The target was an addiction module antidote protein of the HigA family, from Paracoccaceae.

Target sequence: MLQTLNSPTITEALDPVHPGEVLAEEFLAPKGLSAAALARHIGVPANRVSEIVAGRRAITGDTALRLAAAFGTSAEFWMGLQMRWELAVAARRGVGEVGPL

Starting minibinder sequence: SISSKELREEIIENLKEFLEAGNVHAKDFLKNYLRNRGFEVEGEDEEEIIEEIVKFLEKLTLEELKDFGKRFVKAVQYFYSNGDMQKLWDLVNQ

Predicted structure:
């Protein structure tokens, strides 16, 4: 029996957080900066940032590098958030039985 | 059954432990958080950075500290081992 499936953990107690939510709540809102204004600043189409903020679009490596430059983070901060979110969502859906080769 | 003073102390102590673990992603979040509130973290020395962050946290009211803690966990939880931040999460949601 897998105890981690029944343990109260942050992953199990908290819905997965899309990196767009972190971008919106912790980087944009405190600066009074709109998604459109950020898109203009980092040189990408406006809908790229708005869709990331809405949770509909992944952060790619290109976007992560641009966000890192704009906000003084590492690019790995953004890619790490994206990677972990994707794993959390996939794990909640489940992938069925997959044994090792 | 825990006083507001004891709760504040416990939240700050838990946060300090995560800061001292040296997670670069937690530092990235914290530099941005502090900068947005008028505090520029200028040093590259980890001890100085942590000391400044702790001083900032000690100026917060309990409500502000809980809000910070929730934001911190949401932004950085995936960079720590599963379950490591559960105690902090429970504390800030009291």
């Amino acid at each position: 029996m897998l105890q981690t499936l029944n343990s109260p953990t942050i992953t199990e107690a908290l819905d997965p957080v899309h990196p767009g939510e972190v971008l919106a709540e912790e980087f944009l809102a405190p600066k009074g900066l709109s998604a459109a204004a950020l898109a203009r600043h980092i040189g990408v189409p406006a809908n790229r940032v708005s869709e990331i903020v809405a949770g509909r679009r992944a952060i790619t490596g290109d976007t992560a590098l641009r966000l890192a430059a704009a906000f003084g983070t590492s690019a790995e901060f953004w890619m790490g958030l994206q990677m972990r979110w994707e794993l959390a969502v996939a794990a909640r859906r489940g992938v069925g039985e997959v044994g090792p080769l | 059954s825990i006083s507001s003073k004891e709760l504040r102390e416990e939240i700050i102590e838990n946060l300090k432990e995560f800061l001292e673990a040296g997670n670069v992603h937690a530092k990235d979040f914290l530099k941005n958080y502090l900068r947005n509130r008028g505090f520029e973290v200028e040093g590259e020395d980890e001890e100085e950075i942590i000391e400044e962050i702790v001083k900032f946290l000690e100026k917060l009211t309990l409500e502000e500290l809980k809000d910070f803690g929730k934001r911190f966990v949401k932004a950085v939880q995936y960079f720590y081992s599963n379950g490591d931040m559960q105690k902090l999460w429970d504390l800030v949601n009291q």

All structures here were modeled, so every effect on binding is a prediction, not a measurement.

## Design 1: N36Q/F79W

Binder Asn36 had hydrogen-bonded to the target's Glu26 backbone and Lys31, while binder Phe79 lay against target Phe77, Gly80 and Leu81. The design ranked worse than the starting sequence, which remained the reference. No reliable binding mode emerged; either larger side chain may have fitted poorly.

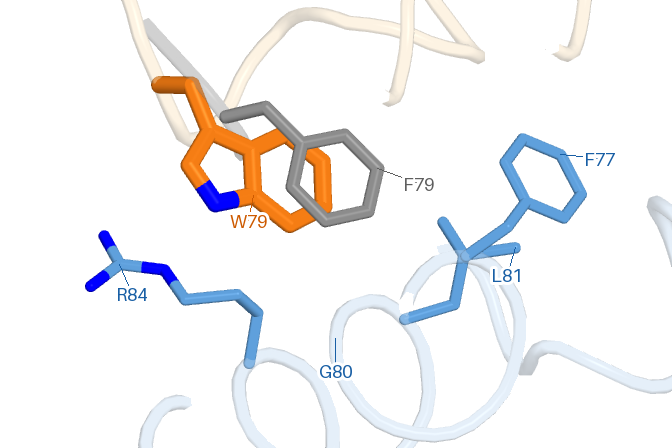
F79W near target Phe77, Gly80, Leu81 and Arg84, with the old side chain gray, the new one orange and target residues blue. Each close-up shows one of several predicted models, with close polar atoms joined by dashes; the discussion ignores those that don't recur across predictions.

## Design 2: F29Y/A75E/Q86D

Binder Phe29 had rested on target Glu26 and binder Ala75 on target Val22, while binder Gln86 grazed target Thr9. This design underperformed badly in silico. Its placement was uncertain, but the new glutamate may have been repelled by target Glu25 and Glu26.

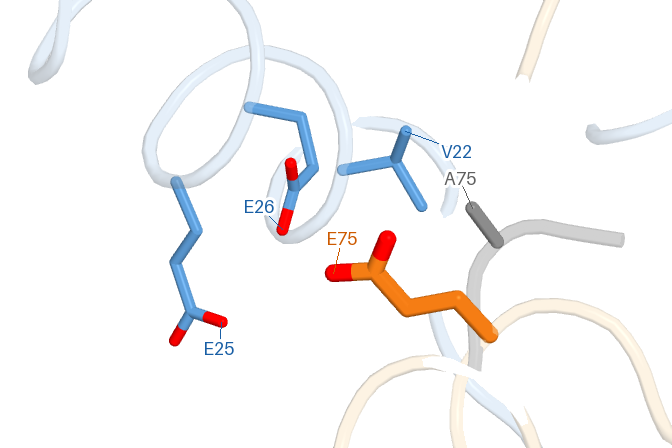
A75E with target Val22, Glu25 and Glu26.

## Design 3: H25Y

His25, in the binder's second helix, had packed against target Glu76 and Phe77. The design ranked level with the reference and was not kept. Tyrosine touched the same residues, suggesting that either ring could serve.

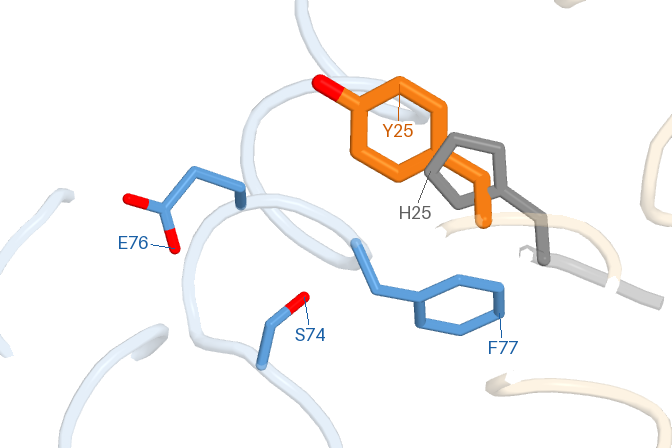
H25Y with target Ser74, Glu76 and Phe77.

## Design 4: V73L

Val73, in the binder's fourth helix, had no persistent target contact. The design outperformed the reference in silico and replaced it. Leucine made no lasting contact either, but the binder shifted: its His25 left target Glu76, reached target Gly80 and Leu81, and hydrogen-bonded to the target's Phe77 backbone. Binder Lys74 lost its salt bridge to target Glu25. The benefit was probably indirect, through how the helices sat.

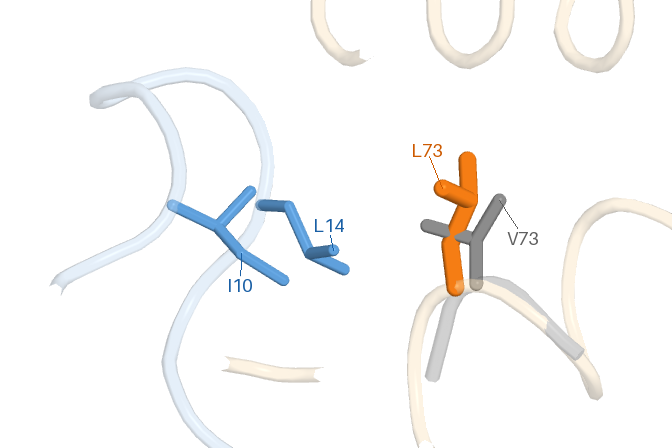
V73L with target Ile10 and Leu14.

## Design 5: V76L/Y78D/N82E

Binder Val76 and Asn82 had no regular partners on the target, and binder Tyr78 only brushed target Ile10 and Arg84. The design was expected to be a much weaker binder. Although the new aspartate met target Arg84, the binder moved, and its His25 and Gln77 lost hydrogen bonds to the target backbone. Those losses may have mattered, but no single substitution could be blamed.

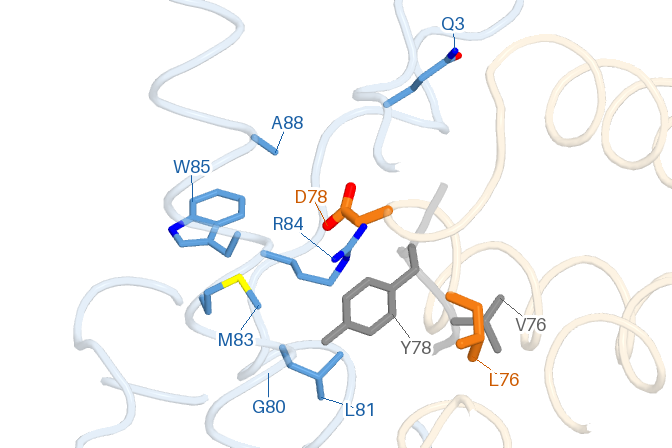
Y78D and V76L with target Gly80, Leu81, Met83, Arg84 and Trp85.

## Design 6: H25Y/K55E

Binder His25 had contacted target Phe77, Gly80 and Leu81, including the backbone hydrogen bond; binder Lys55 had no stable contact. The pair ranked worse than the reference. In a shifted arrangement, the tyrosine touched only target Glu76 and Phe77, and binder Gln77 lost its hydrogen bond to target Val17. The effect of the charge reversal could not be separated from that of the ring exchange.

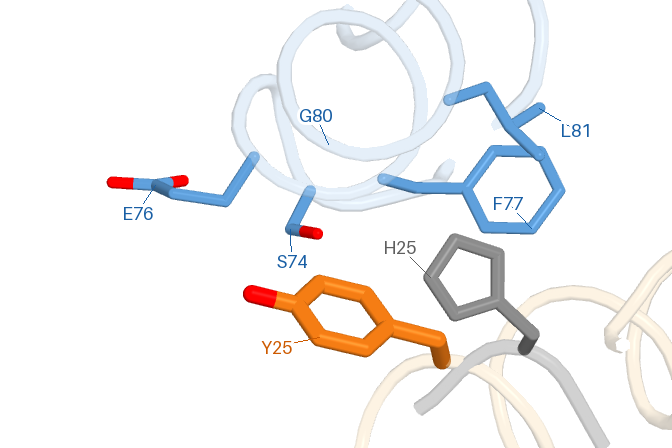
H25Y with target Glu76, Phe77, Gly80 and Leu81.

## Design 7: F29H/Y78V

Binder Phe29 had packed against target Glu26, and binder Tyr78 had skimmed target Ile10 and Arg84. In silico, the design underperformed by a wide margin. The complex could not be modeled convincingly, so contacts offered no explanation.

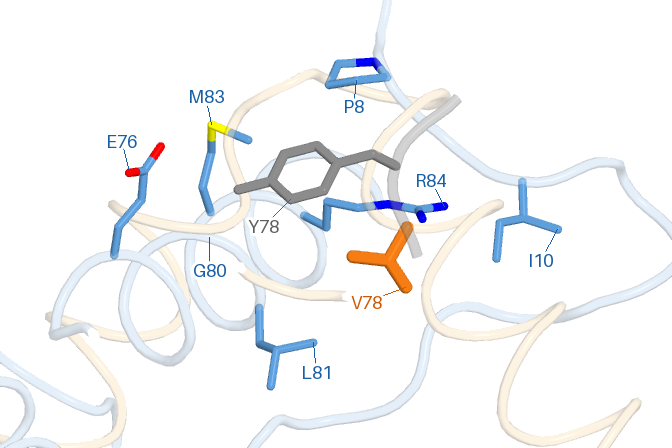
Y78V laid onto the earlier design's pose, with target Ile10, Leu81 and Arg84.

## Design 8: R71Y/Q77K/Q86R

Binder Arg71 had formed a salt bridge with target Glu26. Binder Gln77 had nestled among target Pro16, Val17, Leu81 and Arg84, hydrogen-bonding to Val17 and Arg84, while binder Gln86 grazed target Thr11. The design ranked far worse. No dependable arrangement was found; removing the salt bridge and placing lysine near target Arg84 were both plausible costs.

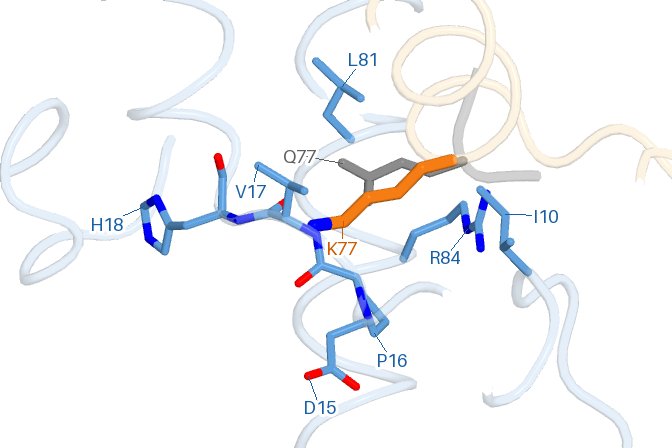
Q77K laid onto the earlier design's pose, with target Pro16, Val17, Leu81 and Arg84.

## Design 9: N36V/K74Y/W89Y

Binder Asn36 had hydrogen-bonded to target Glu26 and Lys31, binder Lys74 had paired with target Glu21, and binder Trp89 had covered target Leu14. A much weaker binder was expected from this combination. Its position on the target was unresolved, perhaps because valine cannot form side-chain hydrogen bonds and tyrosine lacks lysine's charge.

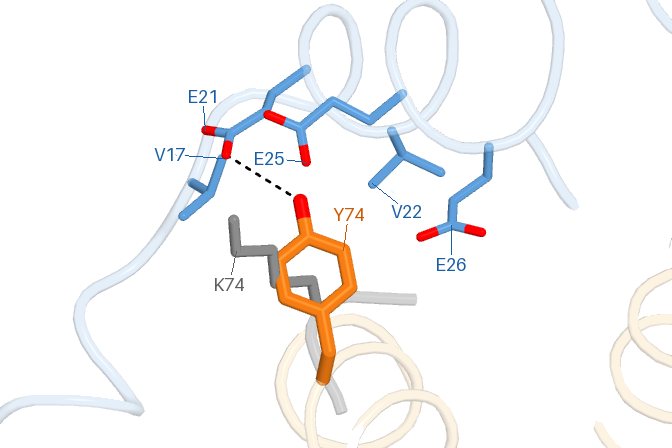
K74Y with target Val17, Glu21, Glu25 and Glu26.

## Design 10: A21Q/H25Y/F68L

Binder Ala21 and Phe68 had no consistent target contacts, whereas binder His25 engaged target Phe77, Gly80 and Leu81. The design ranked better and became the reference. Of the new residues, only tyrosine touched the target, at Phe77. The binder repositioned, bringing its Leu73 onto target Ile10 and its Ala75 onto target Val22, and restoring the salt bridge from its Lys74 to target Glu25. Since H25Y had not helped earlier, the other substitutions may have contributed by reshaping the binder.

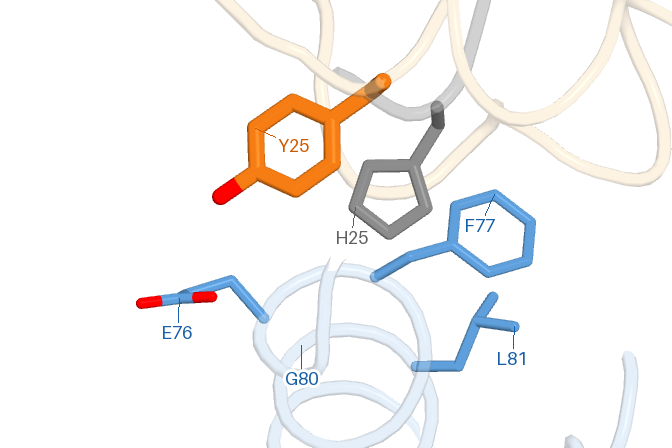
H25Y with target Glu76, Phe77, Gly80 and Leu81.

## Design 11: Q77A/Y78D

In the binder's loop, Gln77 had hydrogen-bonded to the target's Asp15 backbone, and Tyr78 now lay among target Pro16, Val17, Leu81, Arg84 and Trp85. The design was expected to be a stronger binder and was carried forward. Alanine made no steady contact, aspartate packed against target Arg84, and binder Val24 reached target Phe77. An acid near arginine may have helped, although no salt bridge was seen and Y78D had also been part of the poorly ranked design 5.

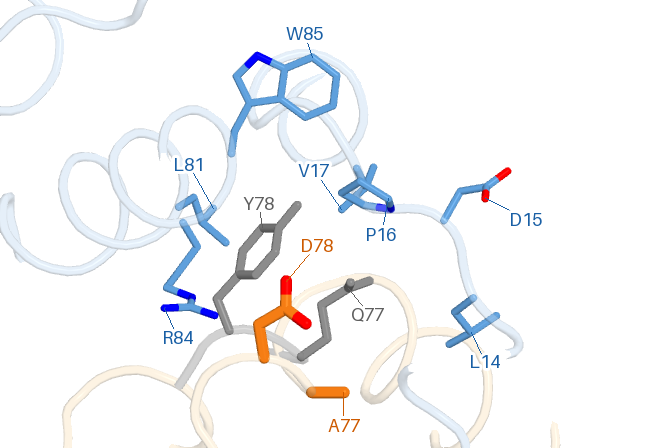
Y78D and Q77A with target Asp15, Pro16, Val17 and Arg84.

## Design 12: R71N

Binder Arg71 had both packed against target Glu26 and formed a salt bridge with it. This single substitution underperformed severely in silico. The short, neutral asparagine kept the packing but lost the salt bridge, pointing to a need for positive charge beside this acidic patch.

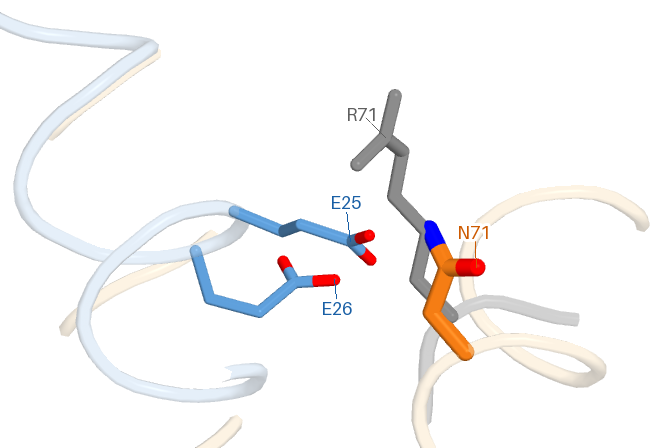
R71N with target Glu25 and Glu26.

## Design 13: Y25M/A75R/D78Y

Binder Tyr25 had touched target Phe77 and Gly80, binder Ala75 target Val22, and binder Asp78 target Arg84. The design ranked worse than the reference. The new arginine formed salt bridges with target Glu21, Glu25 and Glu26, methionine added target Leu81, and tyrosine reached target Asp15 and Pro16. However, binder Lys74 lost target Glu25, and binder Val24 and Leu73 lost hydrophobic contacts. The arginine may have competed with its neighbors for the same acids.

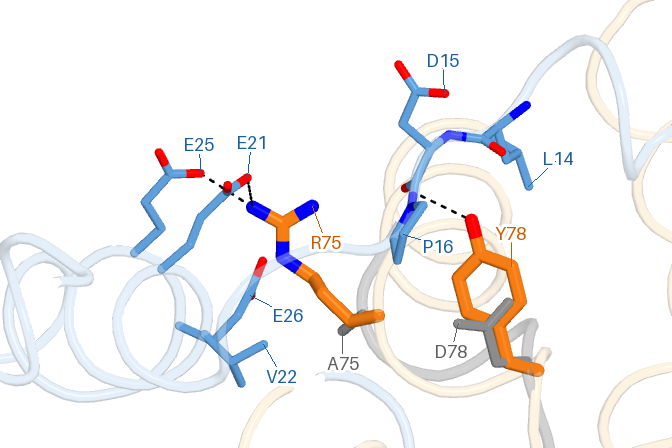
A75R and D78Y with target Asp15, Pro16, Glu21, Val22, Glu25 and Glu26.

## Design 14: V76F

Binder Val76 had only just reached target Phe77 and Leu81. The ranking was essentially unchanged, and the reference stood. Phenylalanine packed against both, and binder Phe29 and Ala77 gained contacts, but binder Val24, Ala75 and Asp78 lost some. The changes apparently canceled out.

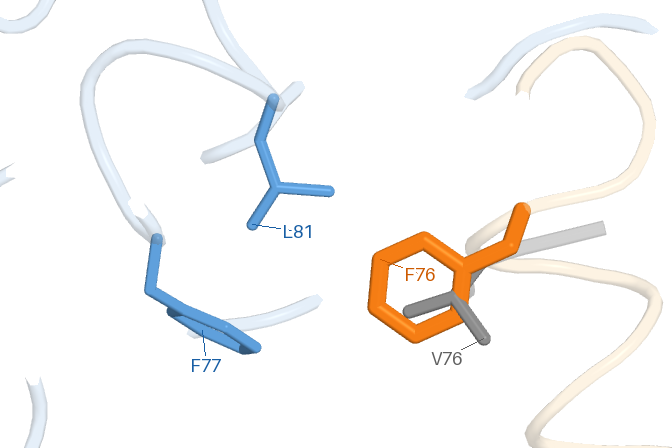
V76F with target Phe77 and Leu81.

## Design 15: W89Y

Trp89, in the binder's fifth helix, had lain against target Ile10 and Leu14. The design performed much like the reference in silico and was not adopted. Tyrosine contacted target Ile10 and Ala13 instead, suggesting that this hydrophobic surface accepted either aromatic residue.

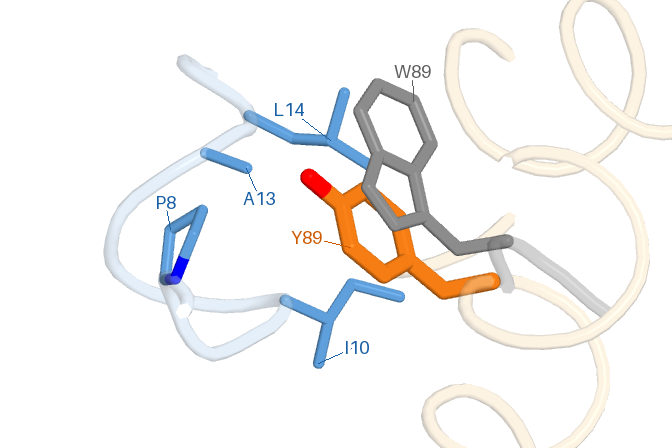
W89Y with target Ile10, Ala13 and Leu14.

## Design 16: N32Q/K74L/Q86L

Binder Asn32 had hydrogen-bonded to target Glu26 and Lys31, binder Lys74 had formed salt bridges with target Glu21 and Glu25, and binder Gln86 had hydrogen-bonded to the target's Ile10 backbone. The design ranked far worse. All these polar interactions vanished, leaving glutamine against target Phe27, binder Leu74 against target Leu14 and Val17, and binder Leu86 against target Ile10. Packing seemingly could not compensate.

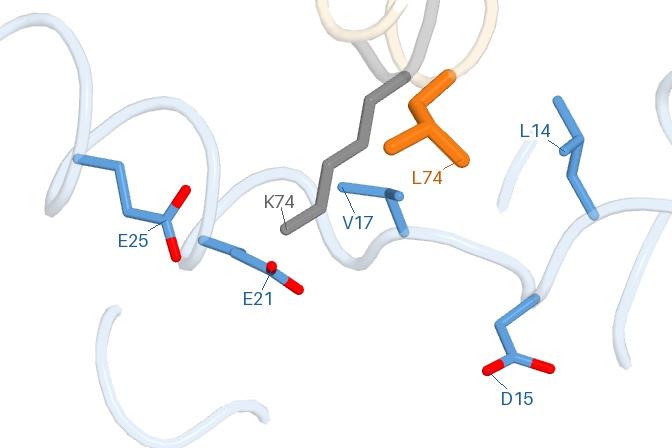
K74L with target Leu14, Val17, Glu21 and Glu25.

## Design 17: V76L/F79L/N82E

Binder Val76 had grazed target Phe77 and Leu81, binder Phe79 had packed against target Gly80, Leu81 and Arg84, and binder Asn82 had brushed target Ile10 and Thr11. The design outperformed the reference in silico and took its place. Binder Leu76 remained peripheral, and binder Leu79 kept only target Arg84. The glutamate hydrogen-bonded to target Thr11, as did the binder's Ala75 backbone to target Arg84. These bonds may explain the gain, but V76L and N82E had also appeared in design 5, so context probably mattered.

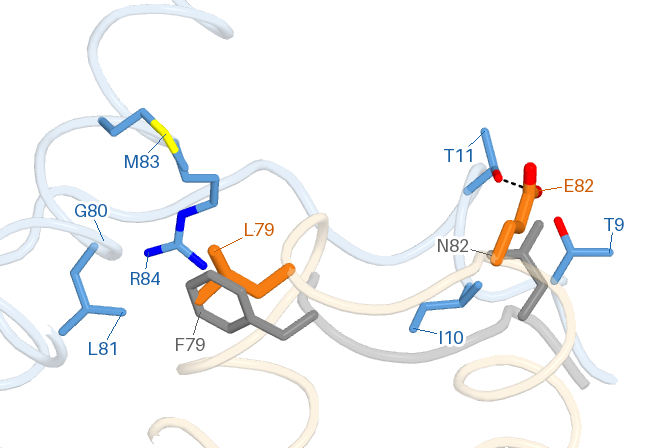
F79L and N82E with target Thr11, Gly80, Leu81 and Arg84.

## What the predictions favor

Design 17 was the best overall, combining A21Q/H25Y/F68L/V73L/V76L/Q77A/Y78D/F79L/N82E. It was expected to be a much stronger binder than the starting design, and its interface was modeled with confidence.

Final sequence: SISSKELREEIIENLKEFLEQGNVYAKDFLKNYLRNRGFEVEGEDEEEIIEEIVKFLEKLTLEELKDLGKRFLKALADLYSEGDMQKLWDLVNQ

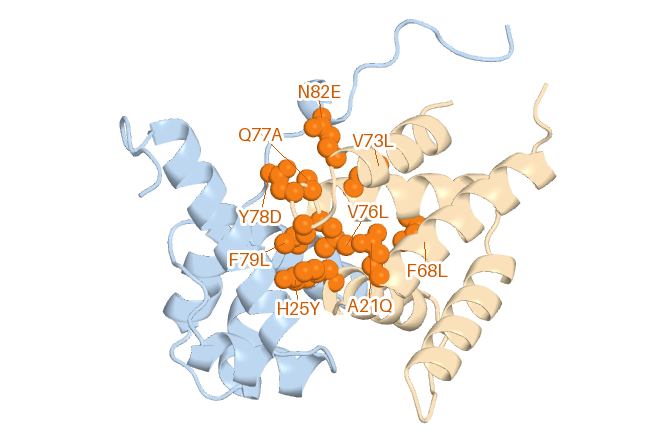
The final complex, with the target pale blue, the binder pale orange and side chains that differ from the start as orange spheres.

The predictions favored long, positive side chains facing target Glu21, Glu25 and Glu26. The evidence was clearest for binder Arg71, while Lys74 was replaced only in combinations. They also favored keeping binder Asn32 and Asn36, which hydrogen-bonded to the target's Glu26 backbone and Lys31. Binder Asp28 and Arg35 bonded to target Ser74 and Phe71, respectively, but were never varied.

Hydrophobic contacts came from binder Val24 and Tyr25 on target Phe77, and from binder Leu73, Met85 and an aromatic residue at 89 around target Ile10. Binder Glu82 and Gln86 added hydrogen bonds to target Thr11 and Ile10. Near target Arg84, the best design used modest side chains at binder positions 77 to 79, along with backbone hydrogen bonds.

The predictions argued against removing the positive charge at binder position 71 and, less directly, against replacing binder Phe29, putting either charge at binder position 75, or trading polar bonds for packing. Extra contacts alone did not ensure a better ranking.